Student: How does a nanobody grip a surface where a few hydrophobic side chains lie among amides and charges? Covering polar groups strips them of water, and something has to repay that cost.

Tutor: That is the problem on this eL8/eL30/eS12/Gadd45 domain-containing ribosomal protein from Staphylococcus felis, where the site spans helix, loop and strand. Every structure and binding outcome here is a prediction, with nothing measured.

Student: These are the sequences, each numbered sequentially rather than by an antibody scheme.

Target: MNHQSFLNFLGIAMRAGKVKTGEAVILTELKKKQLKLVLIAKDASKNTQHQMINKCNTYQIPYRIVCDRFELGNALGKSARVNVGITDQGFAKKLISMIDE

Starting nanobody: QVQLQESGGGLVQAGESLRLSCAASGGTSSLKEMGWFRQAPGKEREFVASIVLEVDYTYAMDFVKGRFTISRDNSKNTLYLQMNSLKPEDTAVYYCAAARHLGGRLTPERADYWGQGTQVTVSS

This is the structural model for those sequences.
Amino acid sequence: MNHQSFLNFLGIAMRAGKVKTGEAVILTELKKKQLKLVLIAKDASKNTQHQMINKCNTYQIPYRIVCDRFELGNALGKSARVNVGITDQGFAKKLISMIDE
Amino acid sequence: QVQLQESGGGLVQAGESLRLSCAASGGTSSLKEMGWFRQAPGKEREFVASIVLEVDYTYAMDFVKGRFTISRDNSKNTLYLQMNSLKPEDTAVYYCAAARHLGGRLTPERADYWGQGTQVTVSS
Repeated sequence: MNHQSFLNFLGIAMRAGKVKTGEAVILTELKKKQLKLVLIAKDASKNTQHQMINKCNTYQIPYRIVCDRFELGNALGKSARVNVGITDQGFAKKLISMIDE
Repeated sequence: QVQLQESGGGLVQAGESLRLSCAASGGTSSLKEMGWFRQAPGKEREFVASIVLEVDYTYAMDFVKGRFTISRDNSKNTLYLQMNSLKPEDTAVYYCAAARHLGGRLTPERADYWGQGTQVTVSS
């Protein structure tokens, strides 16, 4: 994965209004089936990672474990983030292709 | 190419235990999730349990919860299924499966690699 290209594209998705952050917000959007992808930081605690994976499995939403919390937060112009939700299928598919390459 | 080889199946009495193994070889660093499926005669292949390798998140279906435990060795090349308190309805061919990409619950469609299967037969 080209790390910088991925983070730059995540920033584009944020500026396009297609990103949600915050555990409570992400859980709400998961229940509403508004999320197309969840990103989980590699340095989140095991408990945090497992809880989010459990929710993604429950609602059948794709997820990826990538980056650290500061990389994710900085890409969004924000402080550290351990969970990031993508609400747009097109952005989600492109982000997945970058991670899986 | 990743290859999966199951072992440990056999004939046991109800209430007994078996431990299945799945040895993975050939490019296993690409694997993100591994799991077990089973198929009884005349039935569709059904999900049993899986593990997300990077973070050791495990999940098992309710019908085996508390009886079956999925685990792996430290090398991450061998997957295990510990099956306790076996019942005749657990009789099936058990398949190891592996996926290169994460997604919701592991499904046959998302699995990239399959073993040949190992028979488990539980008599009353």

How do they meet?

Tutor: In the binder's CDR2, Val55 rests on target His50 and Ile65, its backbone hydrogen-bonding to His50. Tyr57 lies against target His50, Ile53 and Asn54, with a hydrogen bond to Asn54. In CDR3, His101 hydrogen-bonds to target Asp100, and Leu102 covers target Tyr63 and Ile65. The backbones of Leu102 and Arg105 bond to target Arg64 and Asn57, respectively. This is our baseline until a variant beats it.

Student: What does V55L/G103M do?

Tutor: It is predicted to weaken binding greatly. Beforehand, Val55 sits on the target helix and CDR3's Gly103 skims target Asn57 and Pro62 through Arg64. With both enlarged, no reliable bound arrangement emerges. Crowding is plausible, but there are no new contacts to inspect.

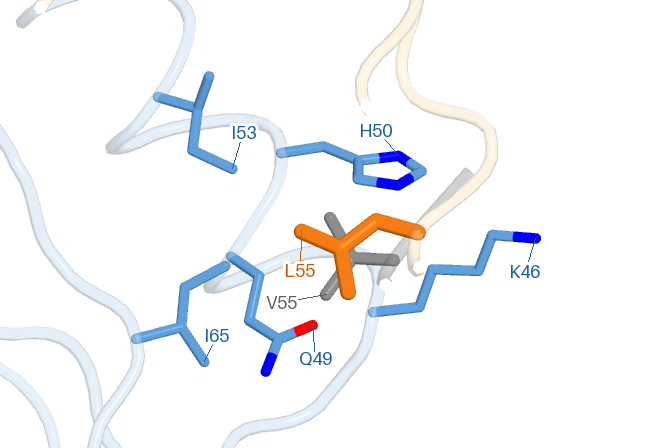
V55L near target His50 and Ile65, with the old side chain gray, the new one orange and target residues blue. The close-ups each come from a single predicted structure, whose polar contacts are dashed; a bond that most other predictions lack is treated as absent in the text.

Student: And V55L alone?

Tutor: That is expected to hurt. Leucine keeps the backbone bond but trades packing on target His50 and Ile65 for Gln49. Binder Tyr59 and Arg105 gain contacts, while His101 loses its hydrogen bond. Shorter valine seems to fit better, and the milder loss suggests Met103 adds harm in the previous pair.

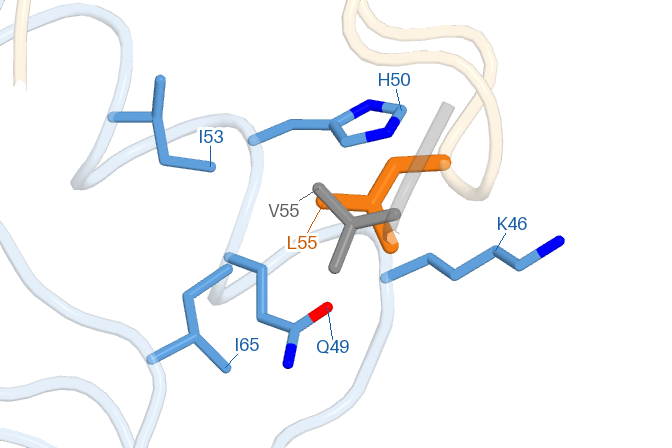
V55L beside target Gln49, His50 and Ile65.

Student: What about Y57S/G104V?

Tutor: It underperforms in silico. Ser57 hydrogen-bonds to target His50 and still touches Ile53, but loses tyrosine's hold on Asn54. In CDR3, Val104 meets target Gln60, Ile61 and Pro62, a loop that glycine hardly reaches. Binder Thr58 and Tyr59 gain helix contacts, yet Val55 lets go of target His50 and His101 loses its hydrogen bond. The new contacts apparently cannot repay those losses.

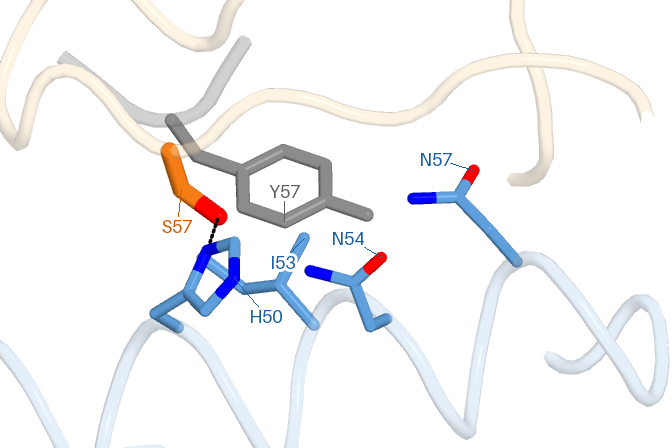
Y57S facing target His50, Ile53 and Asn54.

Student: How does D56E/R105V fare?

Tutor: It is predicted to strengthen binding and becomes the baseline. Val105 packs against target Asn57, replacing arginine's backbone bond, while CDR2's Glu56, like the aspartate before it, only grazes the target. Binder Val55 adds contact with target Gln49, and His101 loses its hydrogen bond. A compact side chain may settle against an amide more cheaply than flexible arginine, though either substitution could be responsible.

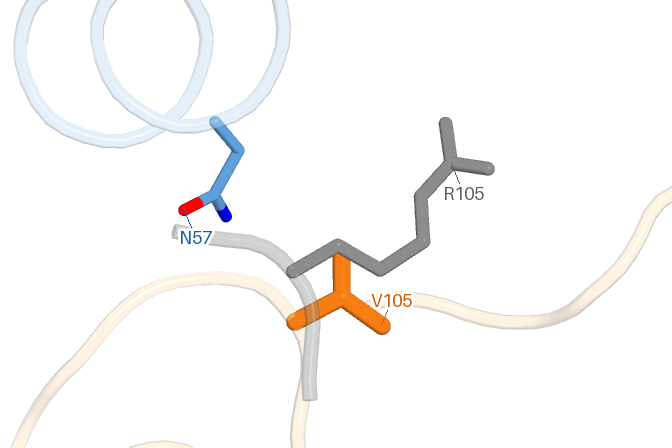
R105V next to target Asn57.

Student: What happens with Y57F/G104P?

Tutor: This pair outperforms in silico, so both carry forward. Phe57 gives up the hydrogen bond to target Asn54 but keeps the ring against His50, Ile53 and Asn54. Pro104 reaches target Gln60 and Ile61, where glycine only brushes Asn57. The hydroxyl looks dispensable, and proline may steady the loop, but their effects cannot be separated.

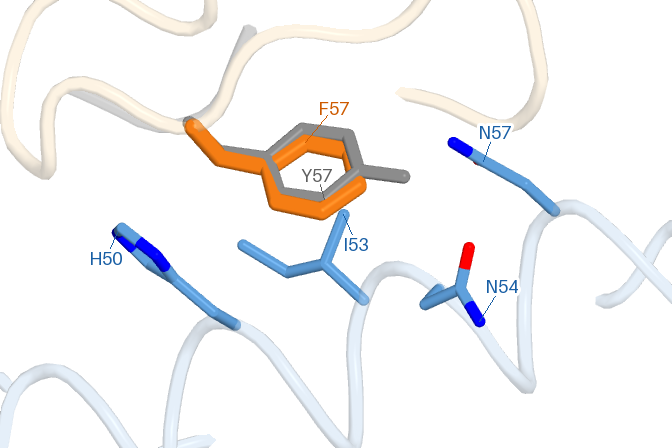
Y57F against target His50, Ile53 and Asn54.

Student: And E54Y/V105T?

Tutor: Expect it to hurt badly. CDR2's Glu54 lies loosely near target Lys42 and Ile65, and tyrosine lies just as loosely near Lys42 and Lys46. Thr105 swaps packing on target Asn57 for a hydrogen bond to Gln60. Removing an acid near lysines and making a packing residue polar could both cost something.

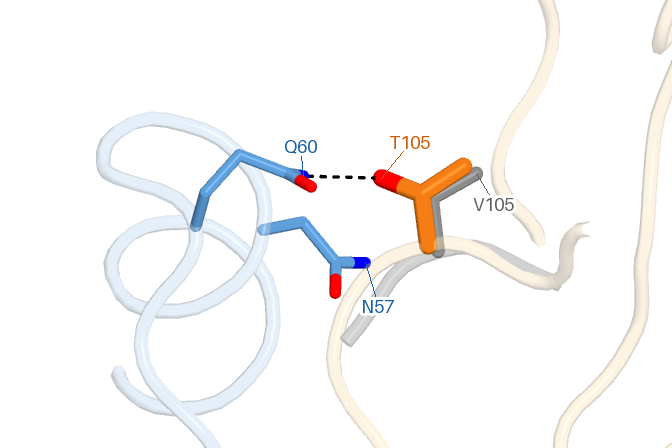
V105T with target Asn57 and Gln60.

Student: What does E56Y/G103N give?

Tutor: Predicted binding weakens sharply. In the current baseline, Glu56 forms a salt bridge with target Lys46. Neutral tyrosine cannot replace it and merely grazes His50. Asn103, like glycine, makes only glancing contact around target Tyr63. The lost charge pair is a likely cause, though asparagine may contribute.

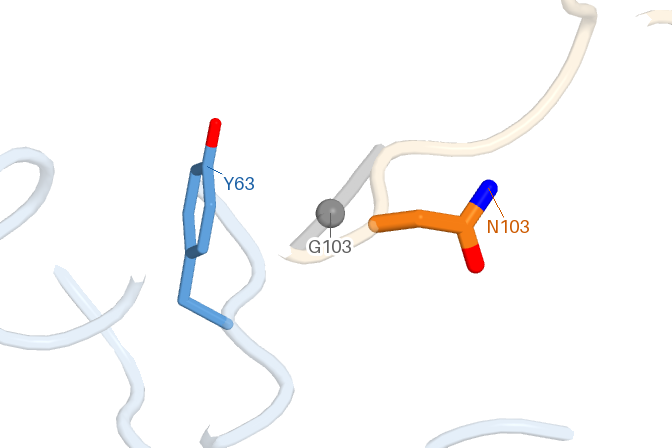
G103N near target Tyr63.

Student: What about Y59W?

Tutor: It is expected to help, and joins the baseline. In CDR2, Tyr59 scarcely reaches target Asn54 and Asn57, whereas tryptophan packs on both. Amides have flat faces that can lie against a broad ring, which probably explains the gain from this lone substitution.

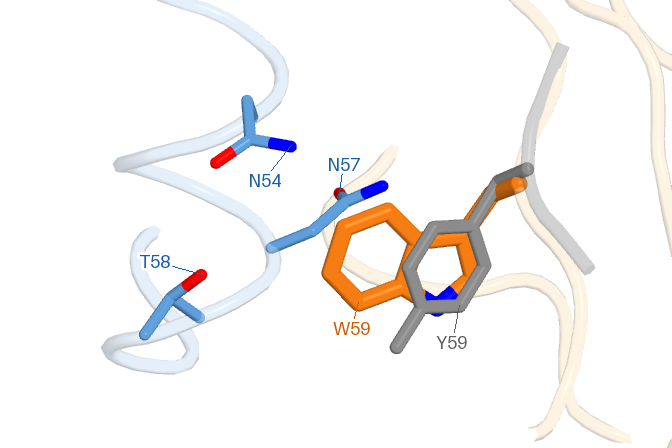
Y59W beside target Asn54, Asn57 and Thr58.

Student: How about F57I/H101K?

Tutor: It underperforms severely in silico. The pair removes the ring on target His50, Ile53 and Asn54 and the histidine against Asp100, and the complex can no longer be modelled confidently. Lysine might seem a natural partner for aspartate, but any such attraction fails to carry this variant.

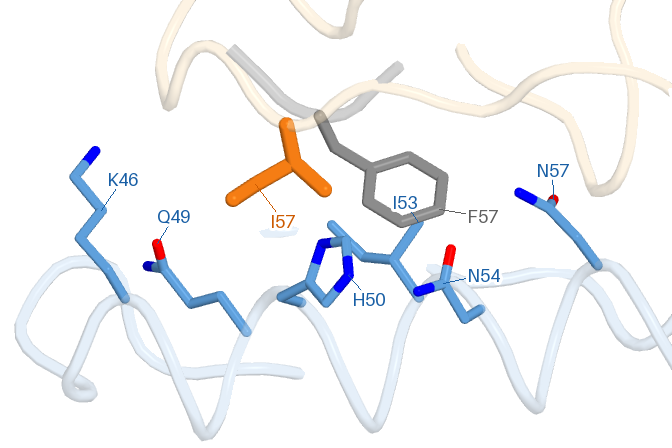
F57I near target His50, Ile53 and Asn54.

Student: And S30R/P104S?

Tutor: Binding is predicted to strengthen, making this the baseline. Position 30, in CDR1, has no lasting target contact as either residue. Ser104 keeps proline's contact with target Gln60 but drops Ile61. Meanwhile, binder Gly103 forms a backbone-to-backbone hydrogen bond with target Tyr63, Val105's backbone bonds to target Asn57, and binder Glu54 makes a salt bridge with target Lys42. Releasing proline's constraint may let CDR3 align with the strand, although an indirect role for Arg30 remains possible.

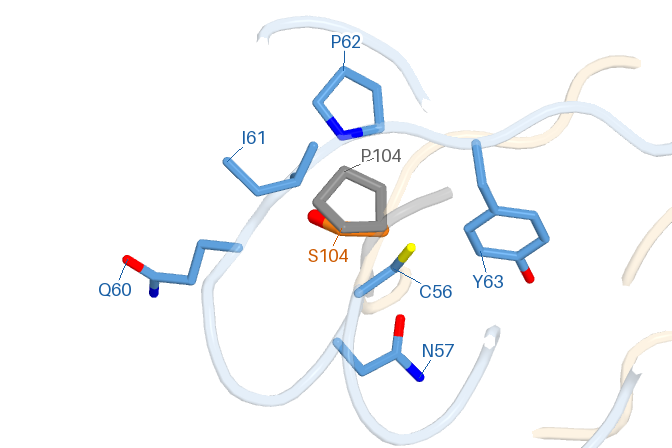
P104S along target Gln60, Ile61 and Pro62.

Student: What comes of G103L/S104K?

Tutor: It is expected to hurt a great deal. Gly103's backbone pairs with target Tyr63 and Ser104 touches Gln60, but with leucine and lysine there, the nanobody has no dependable placement. Two larger side chains may obstruct so close an approach.

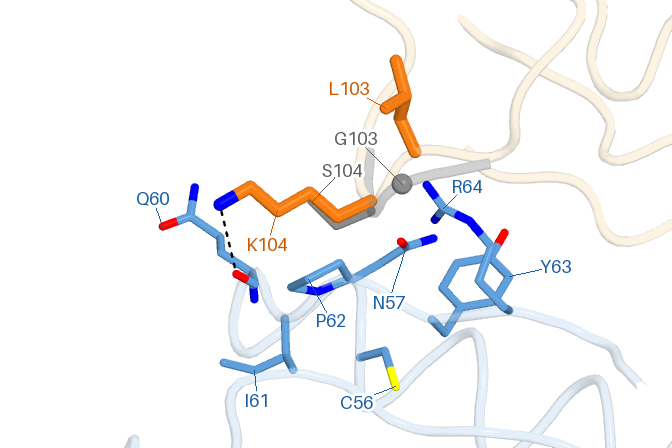
G103L/S104K by target Gln60, Pro62 and Tyr63.

Student: And F57L/S104A?

Tutor: That falls far below the baseline in silico, with no trustworthy pose. Leucine stays hydrophobic but lacks the flat face phenylalanine presents to target His50, Ile53 and Asn54. Alanine removes the hydroxyl beside target Gln60. I suspect the ring, given the earlier isoleucine variant, but neither tests that alone.

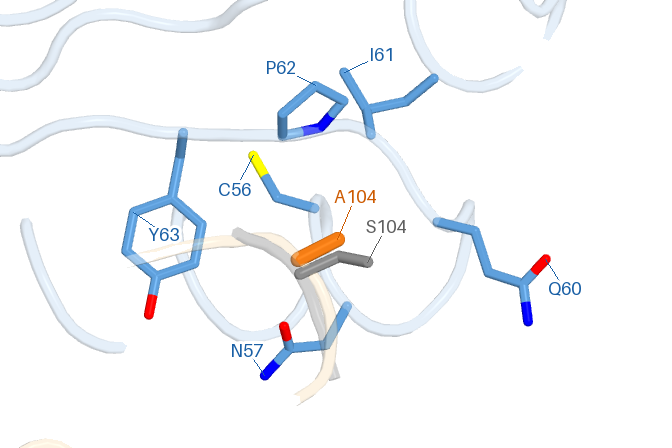
S104A near target Asn57 and Gln60.

Student: What does W59L/H101R do?

Tutor: It is predicted to weaken binding. Leu59 loses tryptophan's packing on target Asn54 and only brushes Asn57. Arg101 rests against target Asp100 as histidine does, without forming a salt bridge. The shrunken cover over the amides is the more visible explanation.

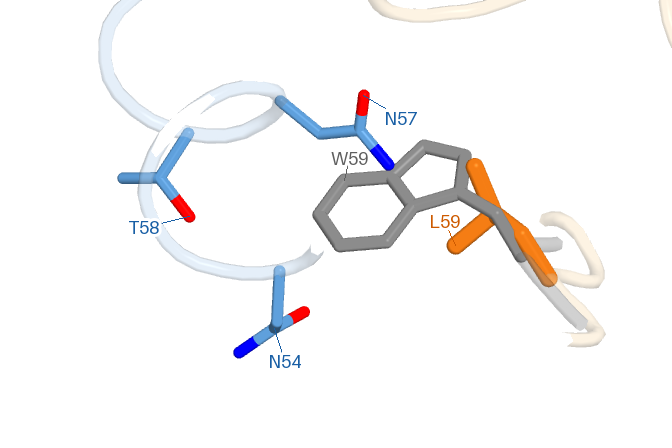
W59L facing target Asn54 and Asn57.

Student: What about F57K/W59S?

Tutor: The pair is expected to hurt substantially. Lys57 still lies on target His50 and Ile53 and hydrogen-bonds to Asn54, while Ser59 loses Asn54 and hardly reaches Asn57. A polar bond seems poor compensation for removing both rings from the helix.

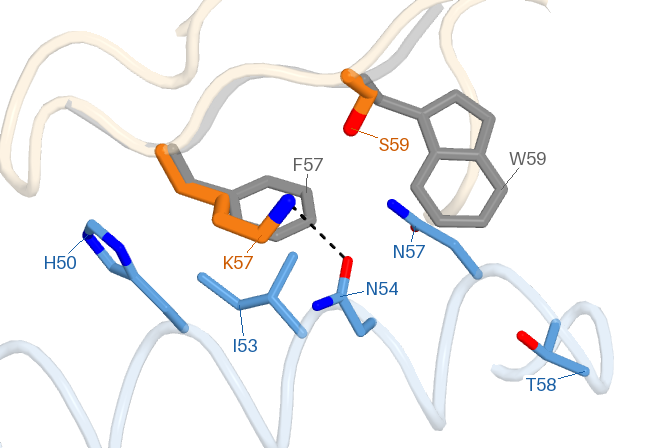
F57K/W59S along target His50, Ile53, Asn54 and Asn57.

Student: How does G103W do?

Tutor: It underperforms in silico. Tryptophan preserves the backbone bond to target Tyr63 and adds packing on Pro62 and Ile96, so the contacts do not explain the loss. Perhaps the loop favors a backbone shape that glycine adopts most easily.

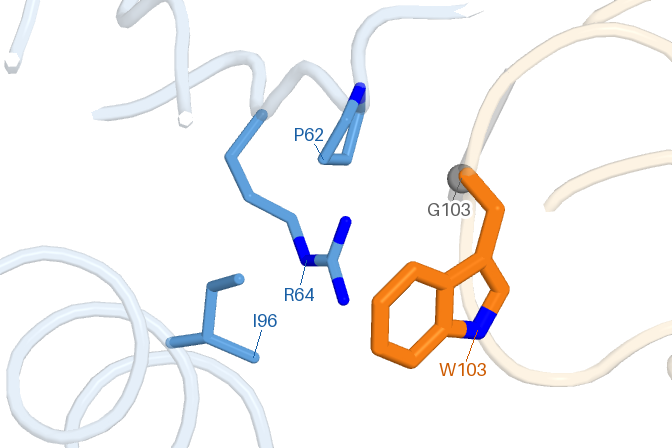
G103W near target Pro62, Arg64 and Ile96.

Student: And L102W?

Tutor: Weaker binding is predicted. Tryptophan keeps leucine's packing on target Tyr63 and Ile65 and its backbone bond to Arg64, and it adds packing on Arg64. However, binder Glu54 and Glu56 lose their salt bridges to target Lys42 and Lys46. Extra bulk in CDR3 may shift the nanobody enough to disturb CDR2.

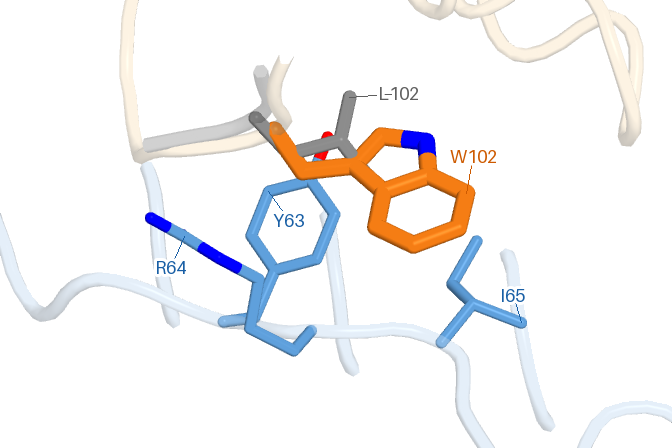
L102W against target Tyr63, Arg64 and Ile65.

Student: Which design comes out best overall?

Tutor: The baseline established by S30R/P104S, which differs from the start by S30R/D56E/Y57F/Y59W/G104S/R105V. It far outperforms the starting nanobody in silico, and its interface is modelled with confidence.

Final nanobody: QVQLQESGGGLVQAGESLRLSCAASGGTSRLKEMGWFRQAPGKEREFVASIVLEVEFTWAMDFVKGRFTISRDNSKNTLYLQMNSLKPEDTAVYYCAAARHLGSVLTPERADYWGQGTQVTVSS

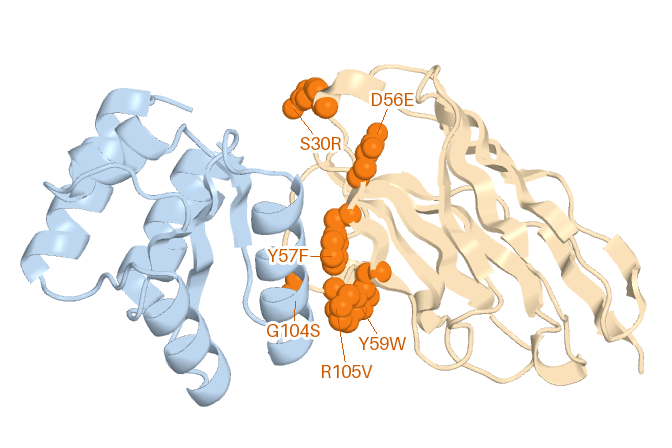
The whole final complex, with the target pale blue, the binder pale orange and side chains that differ from the start as orange spheres.

Student: So what does this target want from a binder?

Tutor: The predictions favor flat rings on the helix, with binder Phe57 over target His50, Ile53 and Asn54, and Trp59 over target Asn54 and Asn57. They favor modest hydrophobic side chains nearby: Val55 on target His50 and Ile65, Leu102 on target Tyr63 and Ile65, and Val105 on target Asn57. Acids at binder 54 and 56 complement target Lys42 and Lys46. Binder Gly103 and a small Ser104 suit backbone pairing with the target strand, while His101 stays against target Asp100.

They disfavor enlarging binder 55, 102 or 103, each of which underperforms as a lone substitution. Removing the rings or the acids also looks costly, though that evidence comes from paired substitutions. An added contact is no gain in itself, especially if it disturbs the helix packing or the salt bridges.